# Designing a minibinder for a phosphomannose isomerase cupin domain

The target is the C-terminal cupin domain of a bacterial type II phosphomannose isomerase.

Target sequence: MSSSHEDRPWGSFDVLVDASHTKVKRLTVNPGQRLSLQSHKLRDEHWVVVAGTAEVTLDDETLVLSYGQHVYVRRGAKHRIACKGDSQLEIIEVQTGDGFPEEDIVRYSDDYHRAG

Starting binder sequence: NNIEKRYKKYEKRANKIGDAVDDLLDSGKLTKEELEYVKEVIVPMAGVIGKVMQKVKKTKSKKMARKLLDVLKILVNLAEKMIKEVNEAIKARQ

Modelled complex:
Amino acid sequence: MSSSHEDRPWGSFDVLVDASHTKVKRLTVNPGQRLSLQSHKLRDEHWVVVAGTAEVTLDDETLVLSYGQHVYVRRGAKHRIACKGDSQLEIIEVQTGDGFPEEDIVRYSDDYHRAG
Amino acid sequence: NNIEKRYKKYEKRANKIGDAVDDLLDSGKLTKEELEYVKEVIVPMAGVIGKVMQKVKKTKSKKMARKLLDVLKILVNLAEKMIKEVNEAIKARQ
């Protein structure tokens, strides 16, 4: 099973591991861009910054993460990641939990709602 | 060559991570919050490290293997940092 690459208005991601209880992705977020604000109940996420600087929304908090710093997103938490600064942001995203169904995702806002 | 040497290095560190997690869980020294962190954050991360290692062994592409080894390095470093932080918190309480 080879990795997949997907483009998004905010950047792109590669799926590197895709298993029943584990997904590992590498996200690339362009300067000035951010992902949707969302939550999900069946999975946790870990985000590790490997290039650039991230601004992370986690519930009512804002965190700024640089190279090598990380954040754990527990199930149910509202979260969003944004590229801060002029350099591209790269993140390793690890998803673990009881499953990854699309119906588990709740989206609160999306700067780049994709036209279907 | 370089792929196999990197894999063995990270495999050794991953095994030590597993041992350290077991030691923490068996210690009786964790607060409720630390126990939750170890069980819900560190243990699953150790599992992910295992999955990435399995995929390194299965991939035929040297380019993909190098990408996976780069991720493996990041995750092993992270797990070691997480364990170190818990151990330091325990030590600070004596």
């Amino acid at each position: 099973m080879s990795s997949s690459h997907e483009d998004r208005p905010w950047g792109s991601f590669d799926v590197l591991v895709d298993a029943s209880h584990t997904k590992v992705k590498r996200l690339t977020v362009n300067p000035g861009q951010r992902l949707s604000l969302q939550s999900h109940k069946l999975r946790d996420e870990h985000w590790v910054v490997v290039a650039g600087t991230a601004e992370v929304t986690l519930d009512d908090e804002t965190l700024v993460l640089s190279y090598g710093q990380h954040v754990y997103v527990r199930r149910g938490a509202k979260h969003r990641i944004a590229c801060k600064g002029d350099s591209q942001l790269e993140i390793i995203e690890v998803q673990t939990g009881d499953g990854f169904p699309e119906e588990d995702i709740v989206r609160y806002s999306d700067d780049y709602h994709r036209a279907g | 060559n370089n792929i196999e040497k990197r894999y063995k290095k990270y495999e050794k560190r991953a095994n030590k991570i597993g041992d350290a997690v077991d030691d923490l869980l068996d210690s009786g020294k964790l607060t409720k919050e630390e126990l939750e962190y170890v069980k819900e954050v560190i243990v699953p991360m150790a599992g992910v490290i295992g999955k990435v290692m399995q995929k390194v062994k299965k991939t035929k592409s040297k380019k993909m293997a190098r990408k996976l080894l780069d991720v493996l390095k990041i995750l092993v470093n992270l797990a070691e940092k997480m364990i170190k932080e818990v151990n330091e918190a325990i030590k600070a309480r004596q």

All structures and outcomes here are computed predictions, not measurements of binding.

## Candidate 1

Q: Do lysine in place of Gly47 and isoleucine in place of Leu68 make the binder bind better? Gly47 has no stable target contact, while Leu68 rests against target Leu16.

A: No, predicted binding stays about the same, and the starting binder remains the parent sequence. Neither new residue holds a contact, which suggests that the one between Leu68 and target Leu16 is dispensable here.

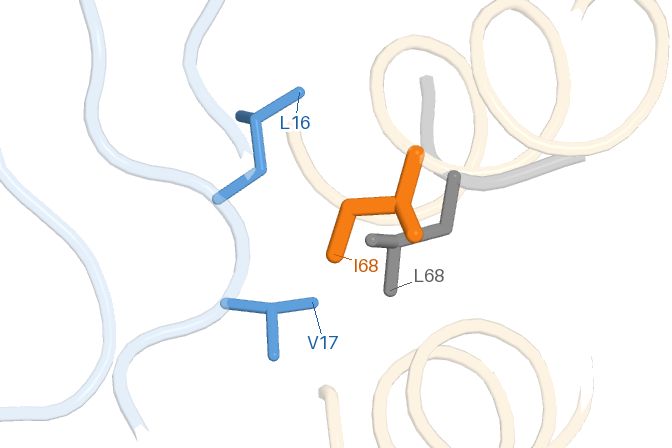
Isoleucine (orange) in place of binder Leu68 (gray), with target Leu16 and Val17 (blue). Each close-up shows one of several predicted models, with close polar atoms joined by dashes; only those that persist from model to model count as bonds in the text.

## Candidate 2

Q: Valine in place of Lys51, valine in place of Ile74 and lysine in place of Ala89: keep or toss? Lys51 grazes target Thr22, Ile74 lies against target Val48, Val50 and Ile92, and Ala89 has no lasting contact.

A: Keep; predicted binding improves greatly, and this becomes the parent sequence. Val51 settles against target Thr22, Val74 retains target Val48 and Val50, and Lys89 finds no partner. Compact valines may fit these surfaces better, but no single change can be credited.

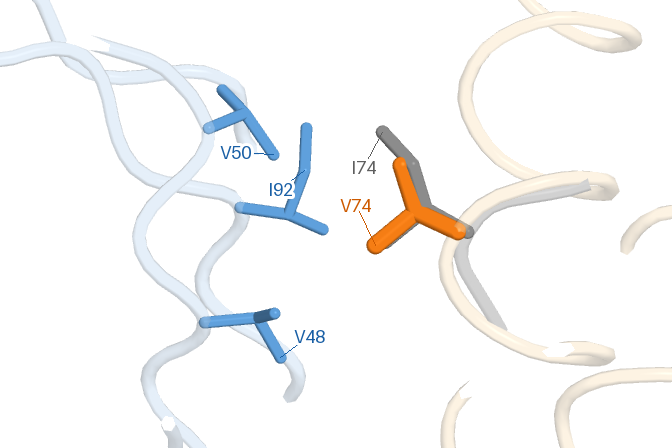
Valine in place of binder Ile74, with target Val48, Val50 and Ile92.

## Candidate 3

Q: Is there any binding penalty from leucine in place of Met45, arginine in place of Lys55 and isoleucine in place of Val74? Met45 touches target His46, Lys55 hydrogen-bonds to the target's Leu16 backbone and touches its Val17, and Val74 meets target Val48 and Val50.

A: Yes, a large predicted penalty. Ile74 regains target Ile92, but Leu45 loses its contact, and Arg55 touches target Met1 and Val17 without the hydrogen bond. These losses may outweigh the gains.

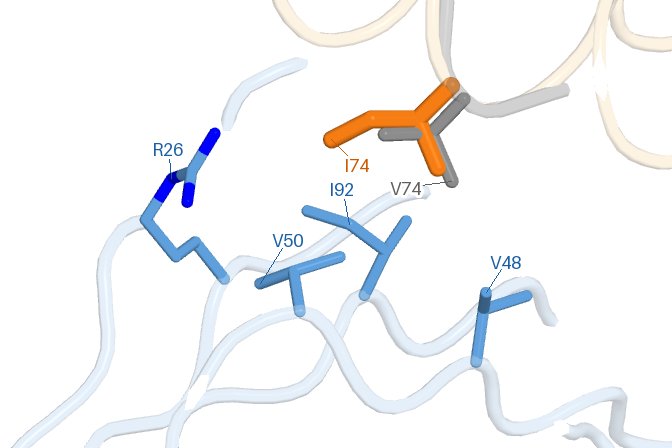
Isoleucine in place of binder Val74, with target Arg26, Val48, Val50 and Ile92.

## Candidate 4

Q: Does alanine in place of Val41, which sits in the binder's second helix against target Tyr72, improve binding?

A: Yes, predicted binding goes up, and Ala41 joins the parent sequence. It still touches Tyr72, while binder Tyr37, Pro44 and Met45 gain contacts with target Tyr72, Thr96 and Val94, respectively. Binder Val51, Leu68 and Val71 lose contacts, so the smaller side chain may let the binder tilt toward this end of the interface.

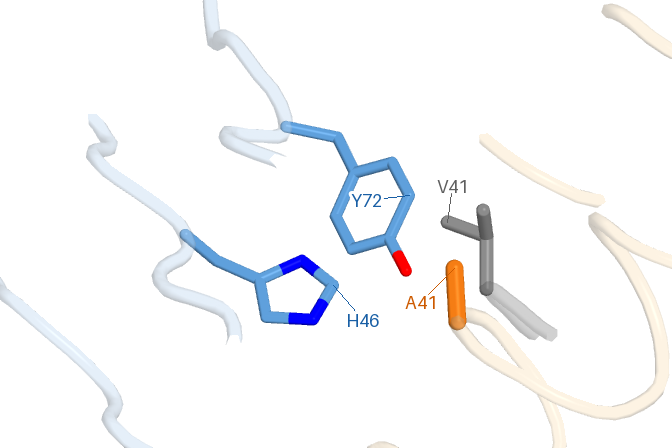
Alanine in place of binder Val41, with target His46 and Tyr72.

## Candidate 5

Q: Phenylalanine in place of Ser61, a binder loop residue with no stable target contact: keep or toss?

A: Either. Predicted binding is essentially unaffected, and the parent sequence keeps serine. The ring also finds no lasting partner, probably because the loop lies outside the interface.

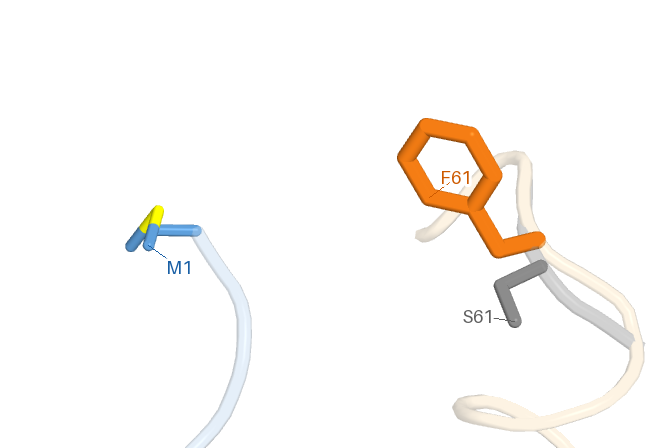
Phenylalanine in place of binder Ser61, with target Met1.

## Candidate 6

Q: Any binding penalty from tryptophan in place of binder Val48, glutamine in place of Met64 and glycine in place of Val71? Val48 contacts target Thr22 and Val94, Met64 contacts target Met1 and Ser3, and Val71 brushes target Leu16, Val24 and Ile92.

A: Yes, a large predicted penalty, and the binder cannot be placed reliably. Tryptophan may be too bulky for this spot, and glycine may weaken the third helix.

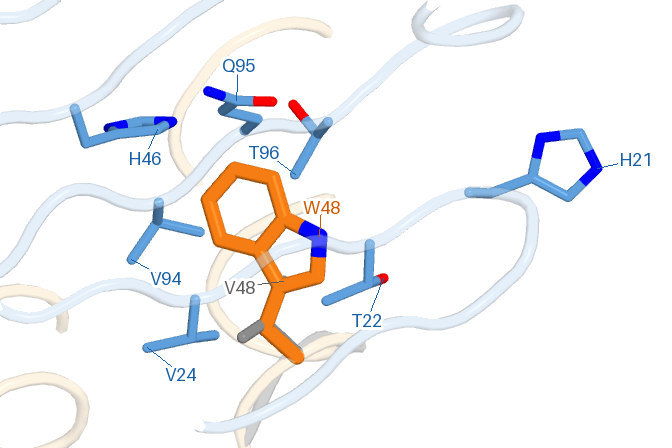
Tryptophan in place of binder Val48, overlaid on the parent's pose, with target residues including Thr22, Val24 and Val94.

## Candidate 7

Q: Do isoleucine in place of Pro44, valine in place of Met45 and alanine in place of Leu75 strengthen binding? Pro44 rests on target Thr96, Met45 on target His46 and Val94, and Leu75 just reaches target Ile92 and Val94.

A: No, predicted binding is far worse, and the binding arrangement is uncertain. The shorter residues at 45 and 75 may leave target Val94 poorly covered, though the change at 44 could also contribute.

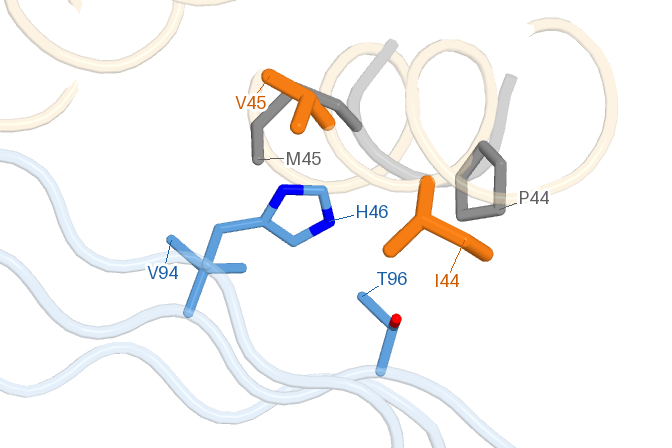
Isoleucine and valine in place of binder Pro44 and Met45, overlaid on the parent's pose, with target His46, Val94 and Thr96.

## Candidate 8

Q: Alanine in place of binder Val48 and leucine in place of Lys81: keep or toss? Val48 contacts target Thr22 and Val94. Lys81, in the third helix, hydrogen-bonds to the target's Gly68 backbone and touches its His70.

A: Keep; predicted binding improves, and both changes enter the parent sequence. Ala48 only skims the valine's partners, and Leu81 keeps His70 without the hydrogen bond. Binder Val51 and Leu75 now meet target Thr22 and Val94, respectively. Less bulk at 48 may let the helices settle closer, although leucine could equally supply the benefit.

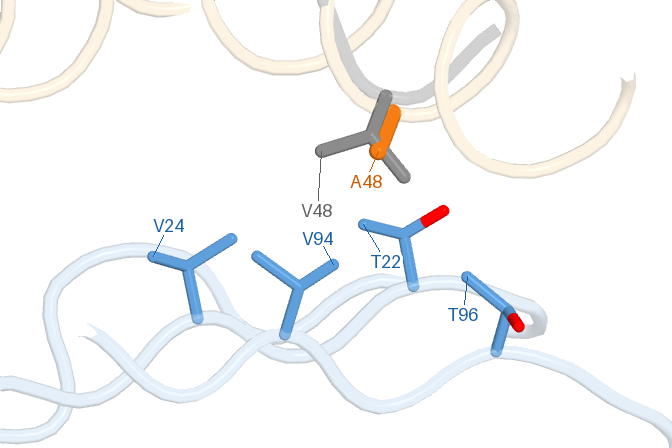
Alanine in place of binder Val48, with target Thr22, Val24, Val94 and Thr96.

## Candidate 9

Q: Is there a binding cost to phenylalanine in place of Tyr37, tyrosine in place of Met64 and glutamine in place of Leu78? Tyr37 touches target Tyr72, Met64 target Ser3, and Leu78 target Val48 and His70.

A: Yes, a penalty is predicted. Phe37 and Gln78 keep the same partners, and Tyr64 hydrogen-bonds to the backbone of target Ser2 and Leu16, but binder Glu85 loses its hydrogen bond to target His70. That loss, or polar glutamine against a nonpolar valine, may be responsible.

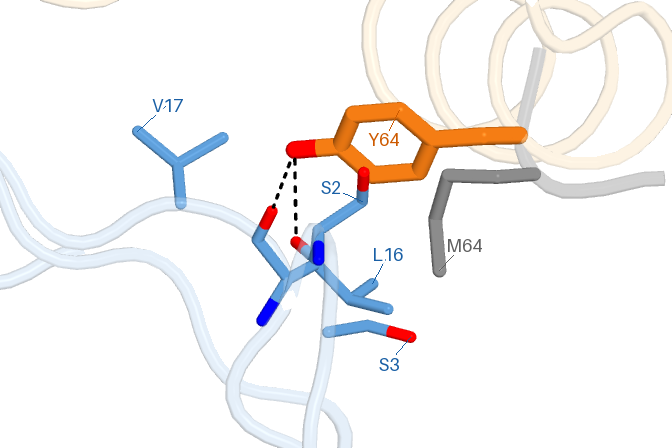
Tyrosine in place of binder Met64, with target Ser2, Ser3, Leu16 and Val17.

## Candidate 10

Q: Does binding improve with aspartate in place of Glu40, leucine in place of Ala48 and proline in place of Leu81? Glu40 makes a backbone hydrogen bond to target Tyr72 and a salt bridge with target Arg74. Ala48 skims target Thr22 and Val94, and Leu81 touches target His70.

A: No, predicted binding is much worse, with no dependable pose. Proline probably disrupts the third helix, leucine may crowd the interface, and the shorter aspartate may struggle to reach Arg74.

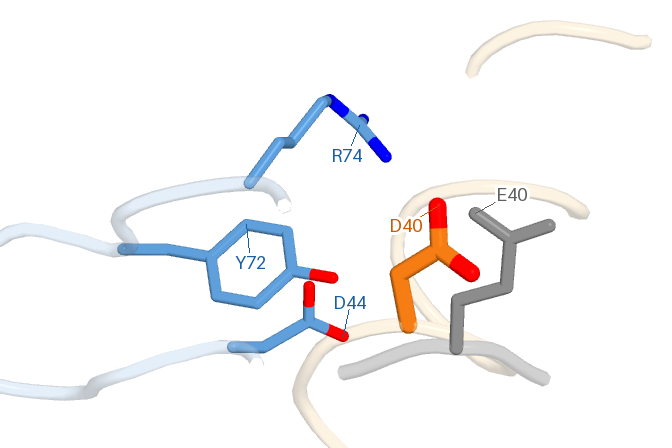
Aspartate in place of binder Glu40, overlaid on the parent's pose, with target Asp44, Tyr72 and Arg74.

## Candidate 11

Q: Leucine in place of Tyr37, which leans from the binder's second helix onto target Tyr72: keep or toss?

A: Toss; predicted binding worsens sharply. Leu37 hardly reaches Tyr72, and binder Val51, Met64 and Glu85 lose their contacts with target Thr22, Ser3 and His70, respectively. This lone change suggests that contact between the two aromatic rings steadies the whole interface.

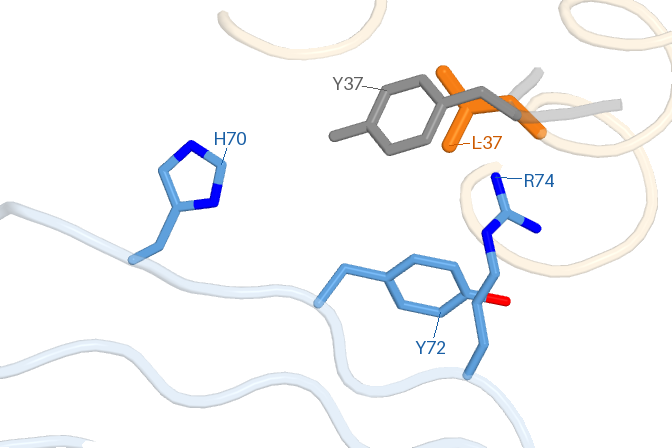
Leucine in place of binder Tyr37, with target His70, Tyr72 and Arg74.

## Candidate 12

Q: Any binding penalty from leucine in place of Met45 and glutamate in place of Lys55? Met45 spans target His46 and Val94, while Lys55 hydrogen-bonds to the target's Leu16 backbone and touches its Val17.

A: Yes, a predicted penalty. Leu45 only grazes His46, and Glu55 keeps Val17 but loses the bond, although binder Ala41 gains a backbone hydrogen bond to His46. Leucine's shorter reach may matter, as may glutamate's inability to donate a hydrogen bond to a backbone carbonyl.

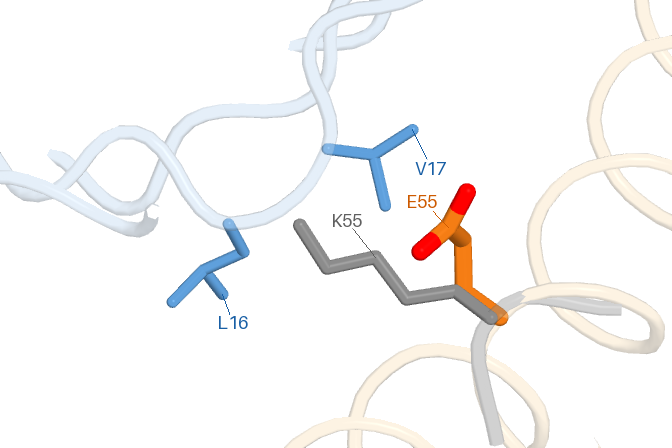
Glutamate in place of binder Lys55, with target Leu16 and Val17.

## Candidate 13

Q: Do asparagine in place of Met45, tyrosine in place of Leu68 and phenylalanine in place of Leu78 help the binder bind? Met45 covers target His46 and Val94, Leu68 target Leu16, and Leu78 target Val48 and His70.

A: No, predicted binding falls steeply, and no clear pose emerges. Short, polar asparagine probably cannot replace methionine's nonpolar contacts, and the two rings may overfill spaces that suit leucine.

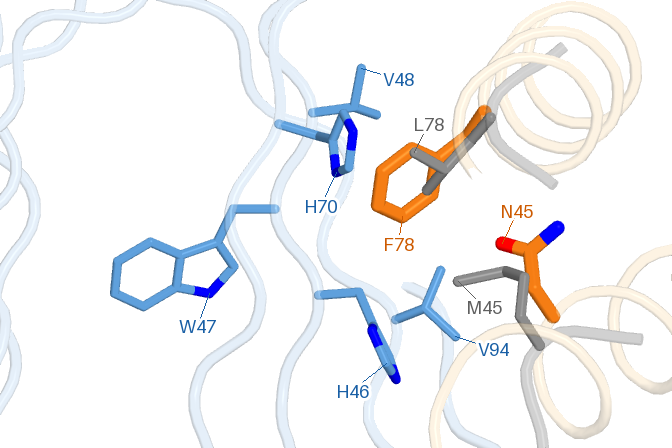
Phenylalanine and asparagine in place of binder Leu78 and Met45, with target His46, Trp47, Val48, His70 and Val94.

## Candidate 14

Q: Tryptophan in place of Tyr37, leucine in place of Ala48 and alanine in place of Val71: keep or toss? Tyr37 meets target Tyr72, Ala48 brushes target Thr22 and Val94, and Val71 touches target Ile92.

A: Toss; predicted binding worsens greatly, and the binder's placement is uncertain. Crowding at 48 would fit candidates 6 and 10, but the larger ring at 37 or reduced cover of Ile92 could also matter.

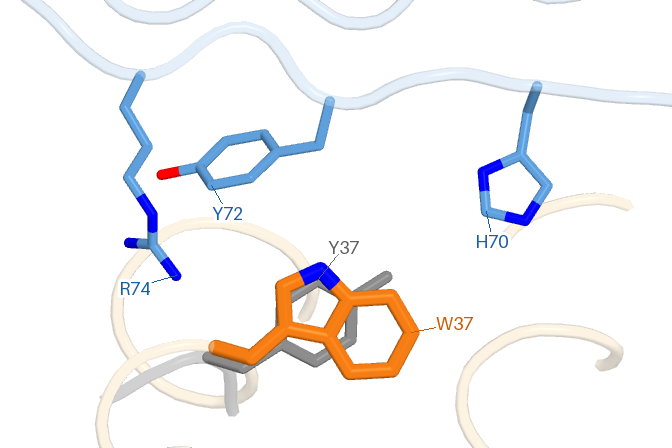
Tryptophan in place of binder Tyr37, overlaid on the parent's pose, with target His70, Tyr72 and Arg74.

## Candidate 15

Q: Is there a binding penalty from leucine in place of Val71, phenylalanine in place of Met82 and aspartate in place of Glu85, all in the third helix? Val71 touches target Ile92, Met82 grazes target His46 and His70, and Glu85 hydrogen-bonds to that same His70.

A: Yes, a heavy predicted penalty, without a trustworthy pose. The two larger residues may push the helix away, while aspartate may fall short of His70.

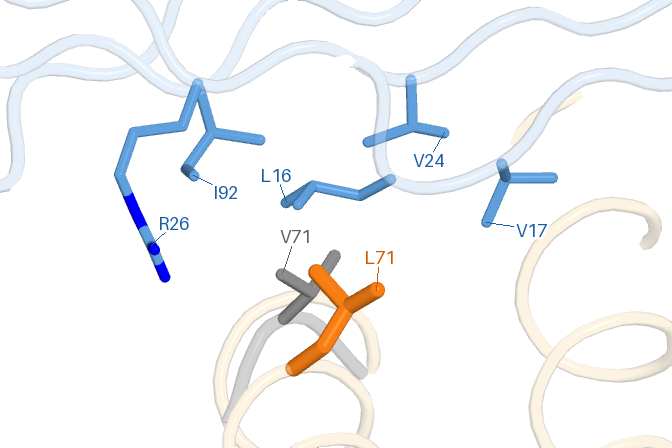
Leucine in place of binder Val71, with target Leu16, Val17, Val24, Arg26 and Ile92.

## Candidate 16

Q: Does lysine in place of Met82, which lightly touches target His46 and His70, make the binder bind better?

A: No, it is predicted to bind worse. Lys82 gains a hydrogen bond to His46, but binder Glu40 loses its backbone bond to target Tyr72, and binder Val74 leaves target Val50. The new bond may not repay the cost of partly burying a charge.

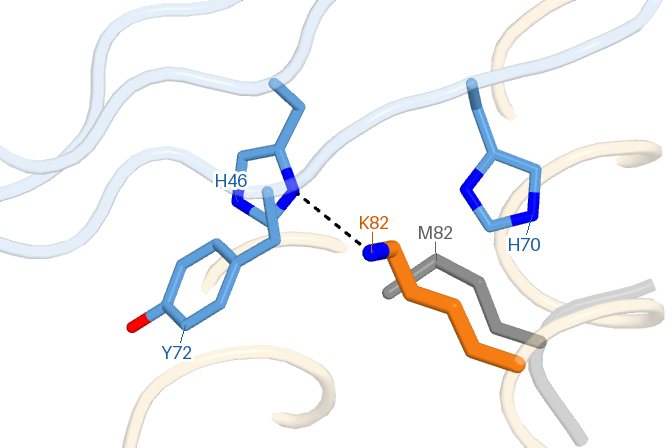
Lysine in place of binder Met82, with target His46, His70 and Tyr72.

## Candidate 17

Q: Proline in place of Tyr37, alanine in place of Met82 and leucine in place of Glu85: keep or toss? Tyr37 rests on target Tyr72, Met82 skims target His46 and His70, and Glu85 hydrogen-bonds to target His70.

A: Toss; predicted binding is far weaker, and the pose is unresolved. Losing the aromatic ring probably hurts, as in candidate 11. Proline may also distort the second helix, and leucine's side chain cannot form the bond to His70.

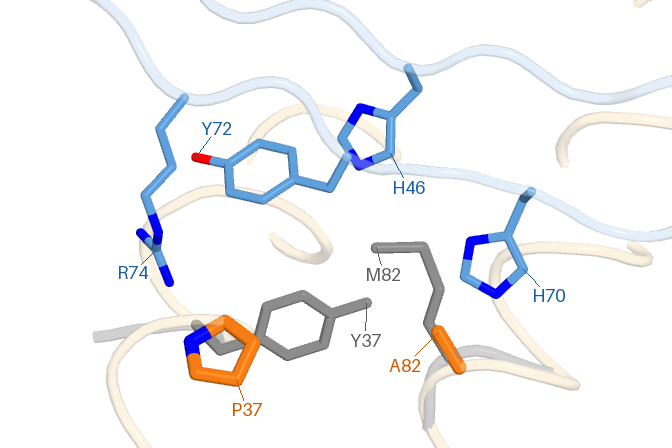
Proline and alanine in place of binder Tyr37 and Met82, overlaid on the parent's pose, with target His46, His70, Tyr72 and Arg74.

## The final design

Candidate 8 is the best overall, with a confidently modelled interface and far better predicted binding than the start. It carries Val51, Val74 and Lys89 from candidate 2, Ala41 from candidate 4, and its own Ala48 and Leu81.

Final binder sequence: NNIEKRYKKYEKRANKIGDAVDDLLDSGKLTKEELEYVKEAIVPMAGAIGVVMQKVKKTKSKKMARKLLDVLKVLVNLAELMIKEVNEKIKARQ

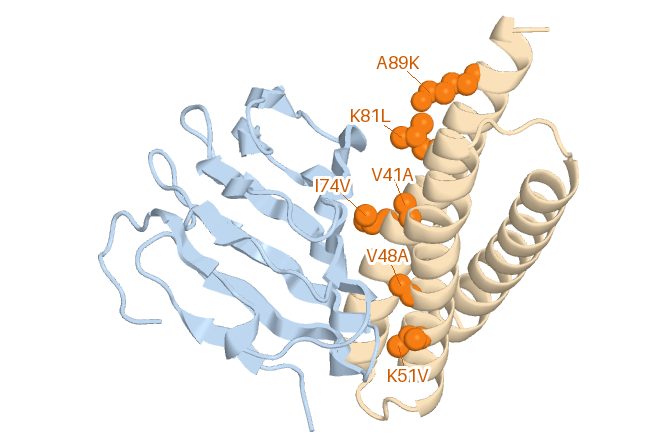
The final complex, with the target pale blue, the binder pale orange and side chains that differ from the start as orange spheres.

## What this target wants from a binder

The predictions favor two helices laid across the target's strands, with mostly nonpolar side chains of modest size between them.

On the binder's second helix, they favor tyrosine at 37 and alanine at 41 against target Tyr72, both supported by single changes. Combined changes point to methionine at 45 for target His46 and Val94, and to alanine at 48 and valine at 51 near target Thr22.

On the third helix, they favor aliphatic residues: valines at 71 and 74 and leucines at 75, 78 and 81 together cover target Val48, Val50, His70, Ile92 and Val94. The polar links to preserve appear to be binder Glu40 to target Tyr72 and Arg74, binder Lys55 to the target's Leu16 backbone, and binder Glu85 to target His70, though none is tested alone.

The predictions disfavor leucine at binder position 37 and lysine at 82. Less directly, they argue against bulk at 48, replacing Met45, and adding proline or glycine within the contacting helices.